Side-chain replacements in a minibinder against a response regulator receiver domain

The target was a response regulator receiver domain-containing protein from Pseudomonadota.

Target sequence: MLRVLLVEDEPDVALVAATVLEDAGYHVTVASDGHEGLEIALQEQPELVVTDFMMPRLDGLEMIERLRLAGFERPIILATAIPEDHLPHHPAYDAYLAKPYGTRELLALVEAFRTQLGF

Starting binder sequence: SNEEAKKAFEGLSPEEKERFIDEKFRLLDLIYKAYILVKNYPLDEEEKEAILKDLKDILKNIHKFPIKRKELLIKVAQGLIKRVKQ

Backbone model:
């Protein structure tokens, strides 16, 4: 079972996204900010990370930078309402997903990475 | 119940199963998009009425589908209805 880390500070957004992925058979762990996301990702090594940008304490772009510097090489999807050309910097994320996204769009992107990873 | 919804799904033809899955995702999409709009944007009266119609449709139909955390999603939809009516 592929393990997804969902980093999202809005509980109702996290609920919908987690429901979509869990119904499809993924294991989902939720982190409520970049600091928690960073800790869980390094400690538990999820196969895929889906993260927002605008979060308290540590934002998603900074979290991605720190993950990559620490050697975390698993796929990371950046899912945010901020247009990609308006991001203040571009760490090494693997896909961009504009909010509001279609729940099928999220699932299709996660499934594409699942296939790449051989699950 | 979700078990009853799963049994109903299993009895469907391949084409009916595809439509059932599409409708489930449509309902989840409606909840998510309504949440973002109500939370982040001032809405005019036409937009409010469209969102209320969608939220009521969700509450009528969500029980047909096997959905983890269904009761929490129902509470979200109900809360959004109250917020729009303010």

All structures and binding changes came from computer predictions, and none was measured.

1. The replacement K7->A shortened a lysine in binder helix 1 that had no consistent contact with the target. The variant scored about level with the starting design, which remained the running best. Alanine made no lasting contact either, suggesting that this position contributed little to the interface.

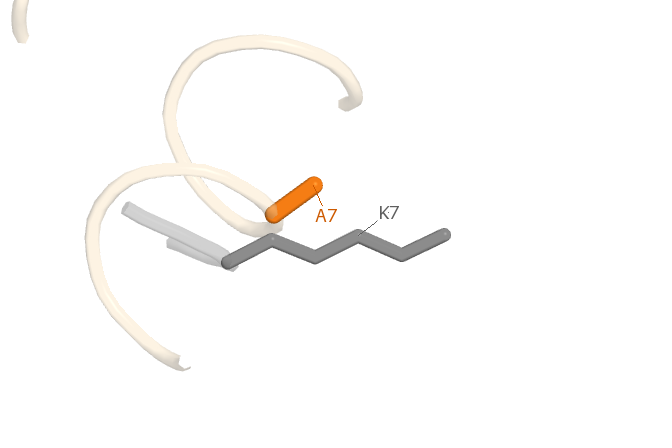
K7->A, with the old side chain in gray and the new in orange; target residues, blue in close-ups, are too distant to appear here. The close-ups each come from a single predicted structure, whose polar contacts are dashed; a bond that most other predictions lack is treated as absent in the text.

2. R69->Y changed a binder loop residue that lay against target L15 and formed a salt bridge with target E22. Predicted affinity was lower than for the running best. The tyrosine variant could not be placed reliably, but losing the positive charge opposite E22 was a plausible cause.

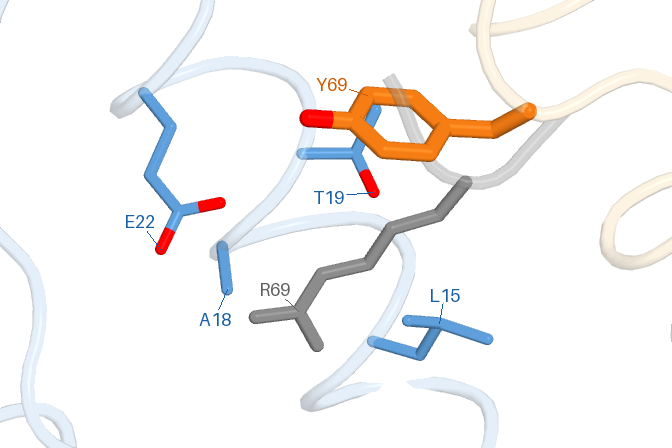
R69->Y beside target L15, A18, T19 and E22.

3. In binder helix 2, L28->F put an aromatic ring in place of a leucine that touched target V20. This was predicted to stabilize the complex greatly, and the variant became the running best. Phenylalanine reached target V16, T19 and T103 as well as V20, while binder I31 gained packing against target V16 and binder K39 against target E10. The larger side chain probably filled a mostly nonpolar space that leucine had only partly occupied.

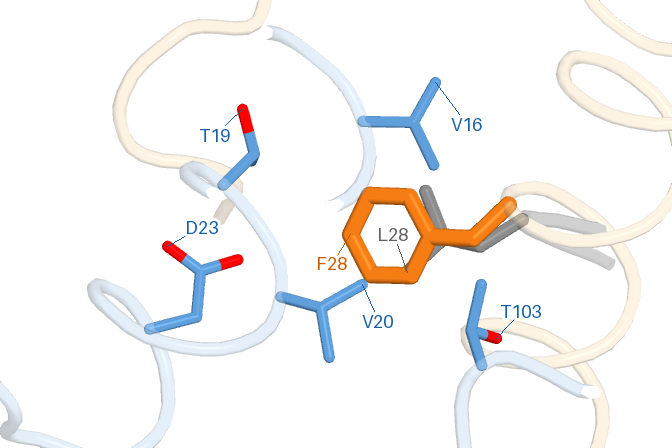
L28->F with target V16, T19, V20, D23 and T103.

4. F28->V exchanged that ring, which rested on target V16, T19, V20 and T103, for a small branched side chain. The variant ranked far lower than the running best, so F28 stayed. No dependable bound arrangement emerged. Valine was presumably too short to span the surface that phenylalanine had covered.

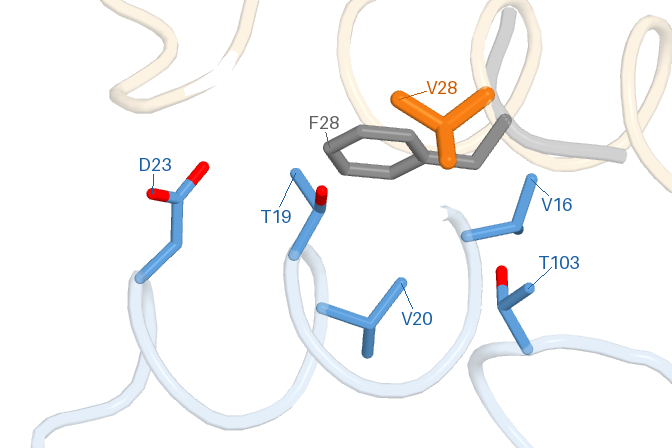
F28->V with target V16, T19, V20, D23 and T103.

5. Farther along helix 2, K39->H replaced a lysine that leaned on target E10. The change was predicted to weaken binding and was dropped. Histidine held no persistent target contact, and binder F28 and I31 both lost touch with target V16. A long, positive side chain likely suited this acidic site better than a shorter, mostly neutral ring.

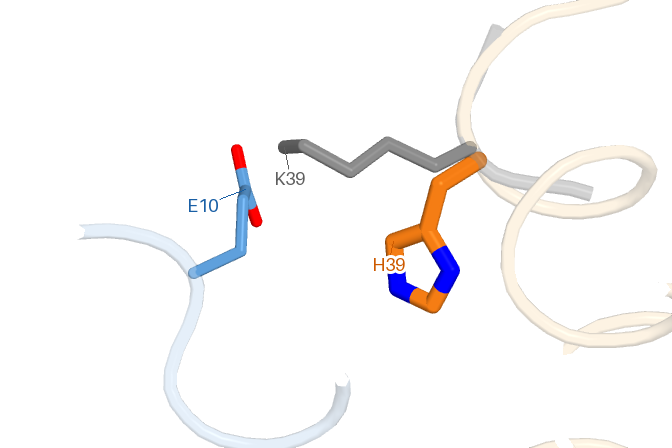
K39->H near target E10.

6. L73->Y altered a leucine in binder helix 4 that nestled against target L15, V16 and T19. The variant scored far below the running best. Its position on the target was uncertain, so new contacts could not be assigned. Tyrosine may have been too bulky here, with a hydroxyl that would be costly to bury.

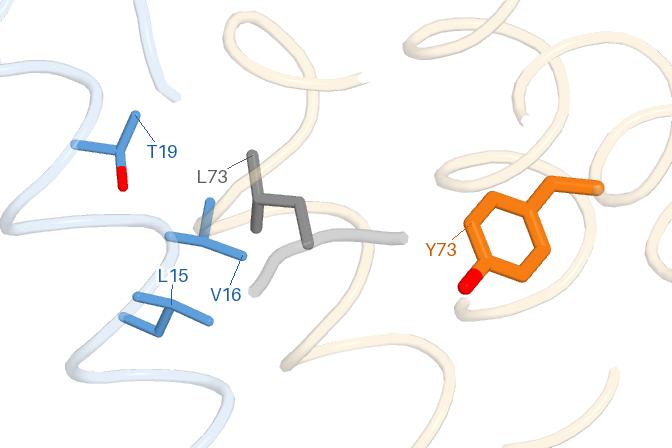
L73->Y overlaid on the earlier design's pose, with target L15, V16 and T19.

7. I31->R introduced a charge in helix 2, where isoleucine touched target V16. Predicted affinity was much lower than for the running best, and the prediction gave no trustworthy binding geometry. A long, charged side chain probably fitted poorly against valine, which offers nothing to compensate for the water that arginine sheds on burial.

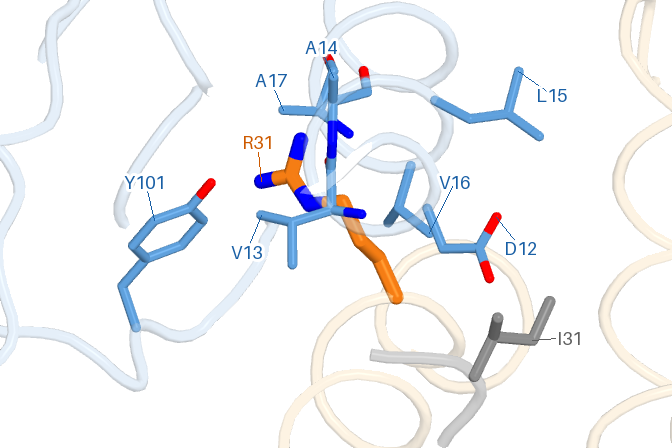
I31->R overlaid on the earlier design's pose, with target residues including D12, V13, V16 and Y101.

8. D29->A removed a carboxylate from helix 2, where the aspartate hydrogen-bonded to both the backbone and the side chain of target T103. The replacement was predicted to destabilize the complex severely, and D29 was retained. The variant had no well-defined placement. A methyl group cannot form those hydrogen bonds, which may have helped hold the helix in register.

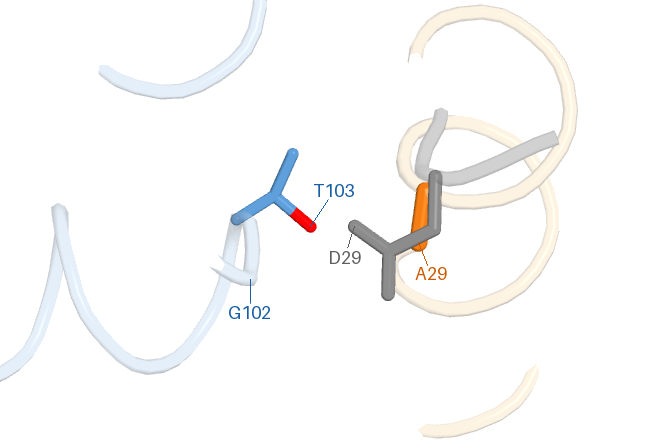
D29->A next to target G102 and T103.

9. L72->A trimmed a helix 4 leucine that lay against target L15. The variant ranked higher than the running best and took its place, carrying both F28 and A72. Alanine still touched L15, so the contacts did not explain the gain. One possibility was that leucine had been slightly crowded there.

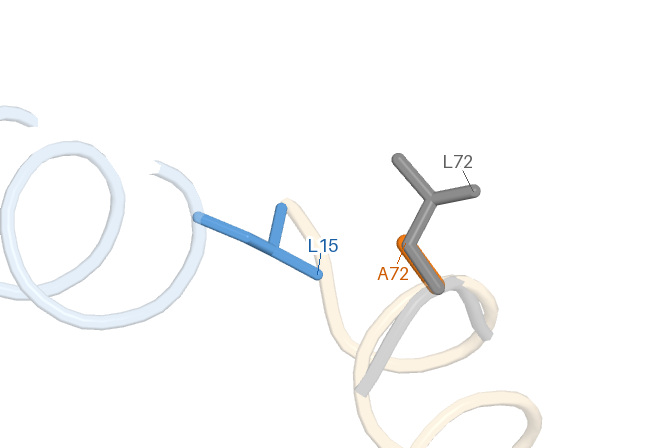
L72->A opposite target L15.

10. With A72 in place, F28->L returned the starting leucine to the position where phenylalanine contacted target V16, T19, V20 and T103. This was predicted to weaken binding sharply, and F28 was kept. Leucine only grazed V16, V20 and T103. Binder D29 gained packing on T103, but binder F25, I31 and K68 lost theirs on target T103, V16 and E22, respectively. As with valine, a smaller side chain seemed unable to fill the site.

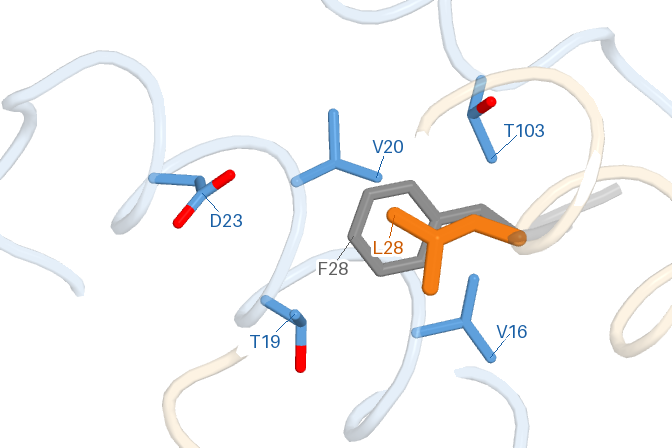
F28->L with target V16, T19, V20, D23 and T103.

11. R69->N put a neutral amide in place of the loop arginine, which now lay along target L15 and T19 and paired with E22. The variant scored below the running best. Asparagine kept the packing and hydrogen-bonded to T19 and E22, but the salt bridge was gone. Binder F28 also lost target V16, and the backbone of binder K68 lost its hydrogen bond to target D23. Neutral hydrogen bonds apparently did not make up for the charge pair.

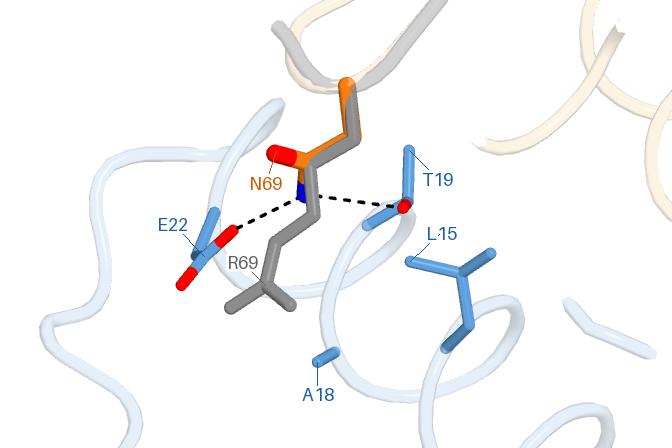
R69->N beside target L15, A18, T19 and E22.

12. I36->F enlarged a helix 2 residue that only brushed target V13. Predicted affinity was lower, leaving the running best unchanged. The ring reached target P100, but binder F28 and I31 lost target V16, and binder K68 lost its hydrogen bond to the backbone of target E22. Accommodating the ring may have nudged the binder away from more useful contacts.

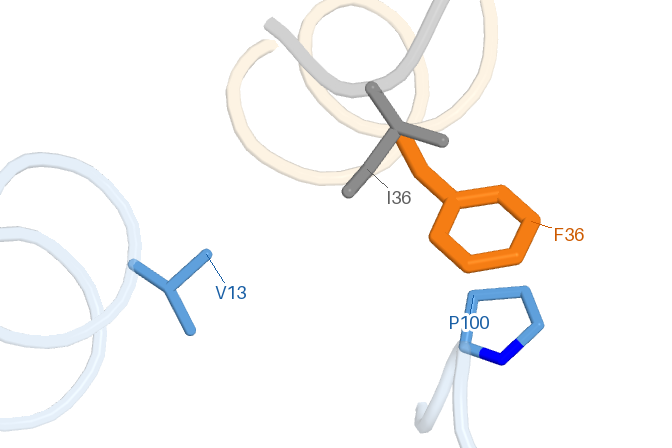
I36->F with target V13 and P100.

13. R69->G removed the whole side chain that engaged target L15, T19 and E22. The variant ranked far lower than the running best. Glycine scarcely reached T19. Although binder V76 gained target L15, binder F28 lost target V16 and T19, and binder K68 lost its bond to the E22 backbone. Giving up packing as well as charge, perhaps with a looser loop, could explain why glycine cost more than asparagine.

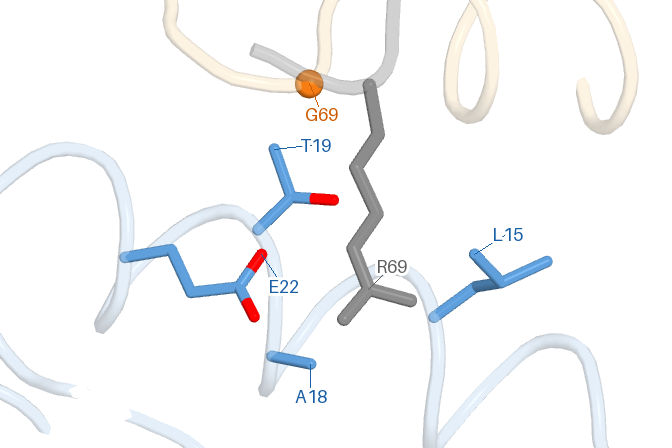
R69->G beside target L15, A18, T19 and E22.

14. Y32->L replaced a helix 2 tyrosine that sat against target V13, P100 and Y101. The change was predicted to destabilize the complex markedly and was not kept. Leucine touched target V16 and Y101. New packing appeared from binder D29 to target G102 and T103, and from binder I36 to target K99, but binder F28 lost V16 and T103, and binder I31 lost V16. The broad ring probably supported the seating of helix 2 in a way leucine could not.

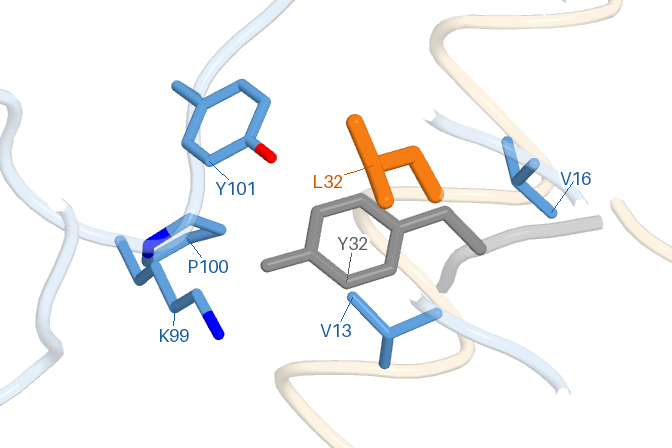
Y32->L among target V13, V16, K99, P100 and Y101.

15. F25->Y added a hydroxyl to a helix 2 ring that contacted target T103, R104 and L107. Predicted affinity was essentially unchanged, and the running best kept F25. Tyrosine had the same partners. Binder K24 and F28 gained packing on target D23, while F28 lost target V16 and T103, and binder I31 lost V16. The site appeared to accept either ring, and lost V16 contacts evidently did not always bring a penalty.

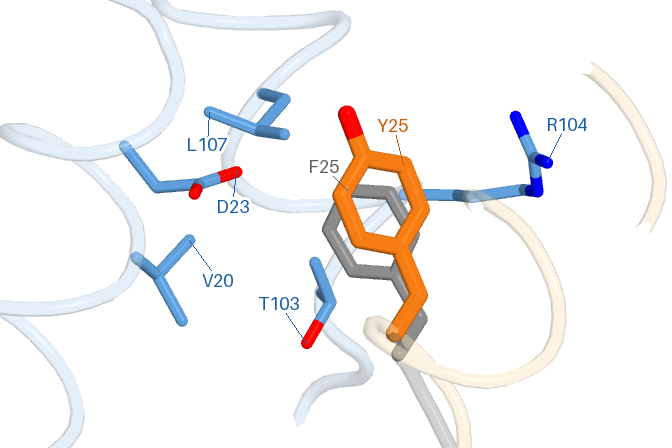
F25->Y with target V20, D23, T103, R104 and L107.

16. Y35->Q changed a helix 2 tyrosine that hydrogen-bonded to target E10 and lay across E10, D12 and V13. The variant ranked about even with the running best and was not carried forward. Glutamine touched only D12, while binder K39 gained a salt bridge to that same aspartate. The new charge pair may have offset the loss of the tyrosine's contacts.

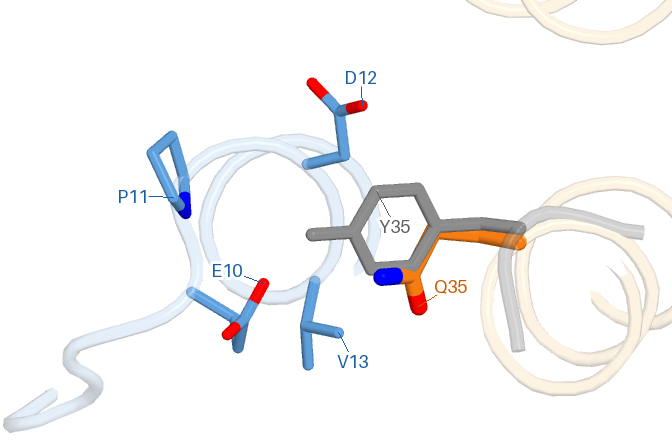
Y35->Q near target E10, P11, D12 and V13.

17. Y35->I placed a branched, nonpolar side chain at the same position, where tyrosine met target E10, D12 and V13. It was predicted to strengthen binding greatly, and I35 joined F28 and A72 in the running best. Isoleucine rested on D12 and V13, and binder K39 again bridged to D12. Since glutamine had allowed that bridge without a net gain, the advantage more likely came from combining it with compact, nonpolar packing against V13.

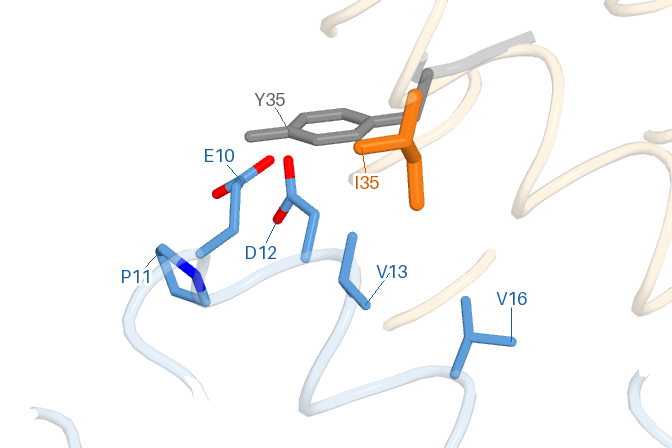
Y35->I near target E10, P11, D12, V13 and V16.

18. L73->F put a ring in place of the helix 4 leucine that contacted target L15, V16 and T19. The variant scored below the running best. Phenylalanine kept those partners and binder R69 gained a hydrogen bond to T19, but binder I31, I35 and K68 lost packing on target V16, V13 and E22, respectively. Together with the tyrosine variant, this suggested that aromatic bulk here disturbed the surrounding fit.

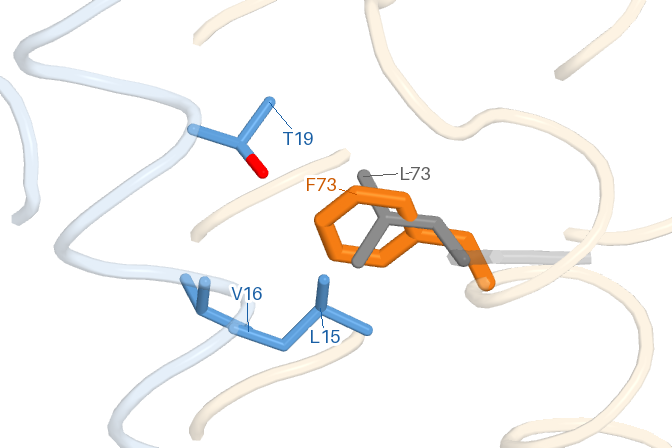
L73->F with target L15, V16 and T19.

The best design overall carried L28->F + Y35->I + L72->A. It ranked far higher than the start, and its interface was predicted with confidence.

Final binder sequence: SNEEAKKAFEGLSPEEKERFIDEKFRLFDLIYKAIILVKNYPLDEEEKEAILKDLKDILKNIHKFPIKRKEALIKVAQGLIKRVKQ

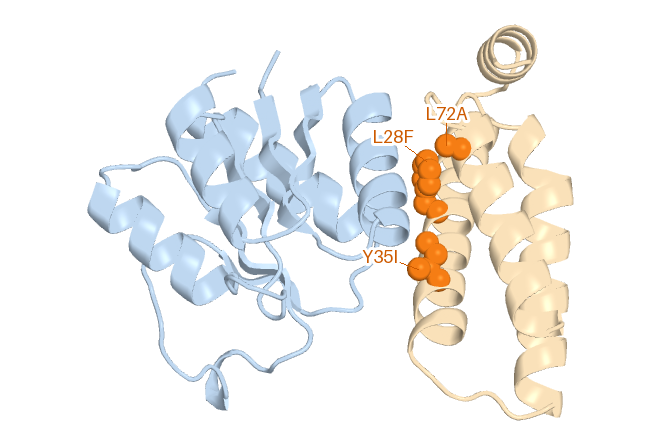
The final complex, with the target in pale blue, the binder in pale orange and side chains that differ from the start as orange spheres.

The predictions favored a binder that covered target V13, L15, V16, T19 and V20 with closely sized, largely nonpolar side chains. On binder helix 2, this meant aromatic rings at F28 and Y32 and branched aliphatic residues at I31 and I35, with either phenylalanine or tyrosine at position 25 beside target L107. On helix 4, it meant leucine at 73 and a small alanine at 72.

Around that core, the predictions favored binder D29 for hydrogen bonds to target T103, and long, positive side chains opposite the target's acids: binder K39 facing E10 and D12, and binder R69 facing E22. Modelled salt bridges also joined binder D22 to target R104 and binder K24 to target D23, though no variant tested them. The predictions disfavored smaller aliphatic residues at binder positions 28 and 32, arginine at 31, aromatic bulk at 36 or 73, and removal of the charged side chains at 29, 39 or 69.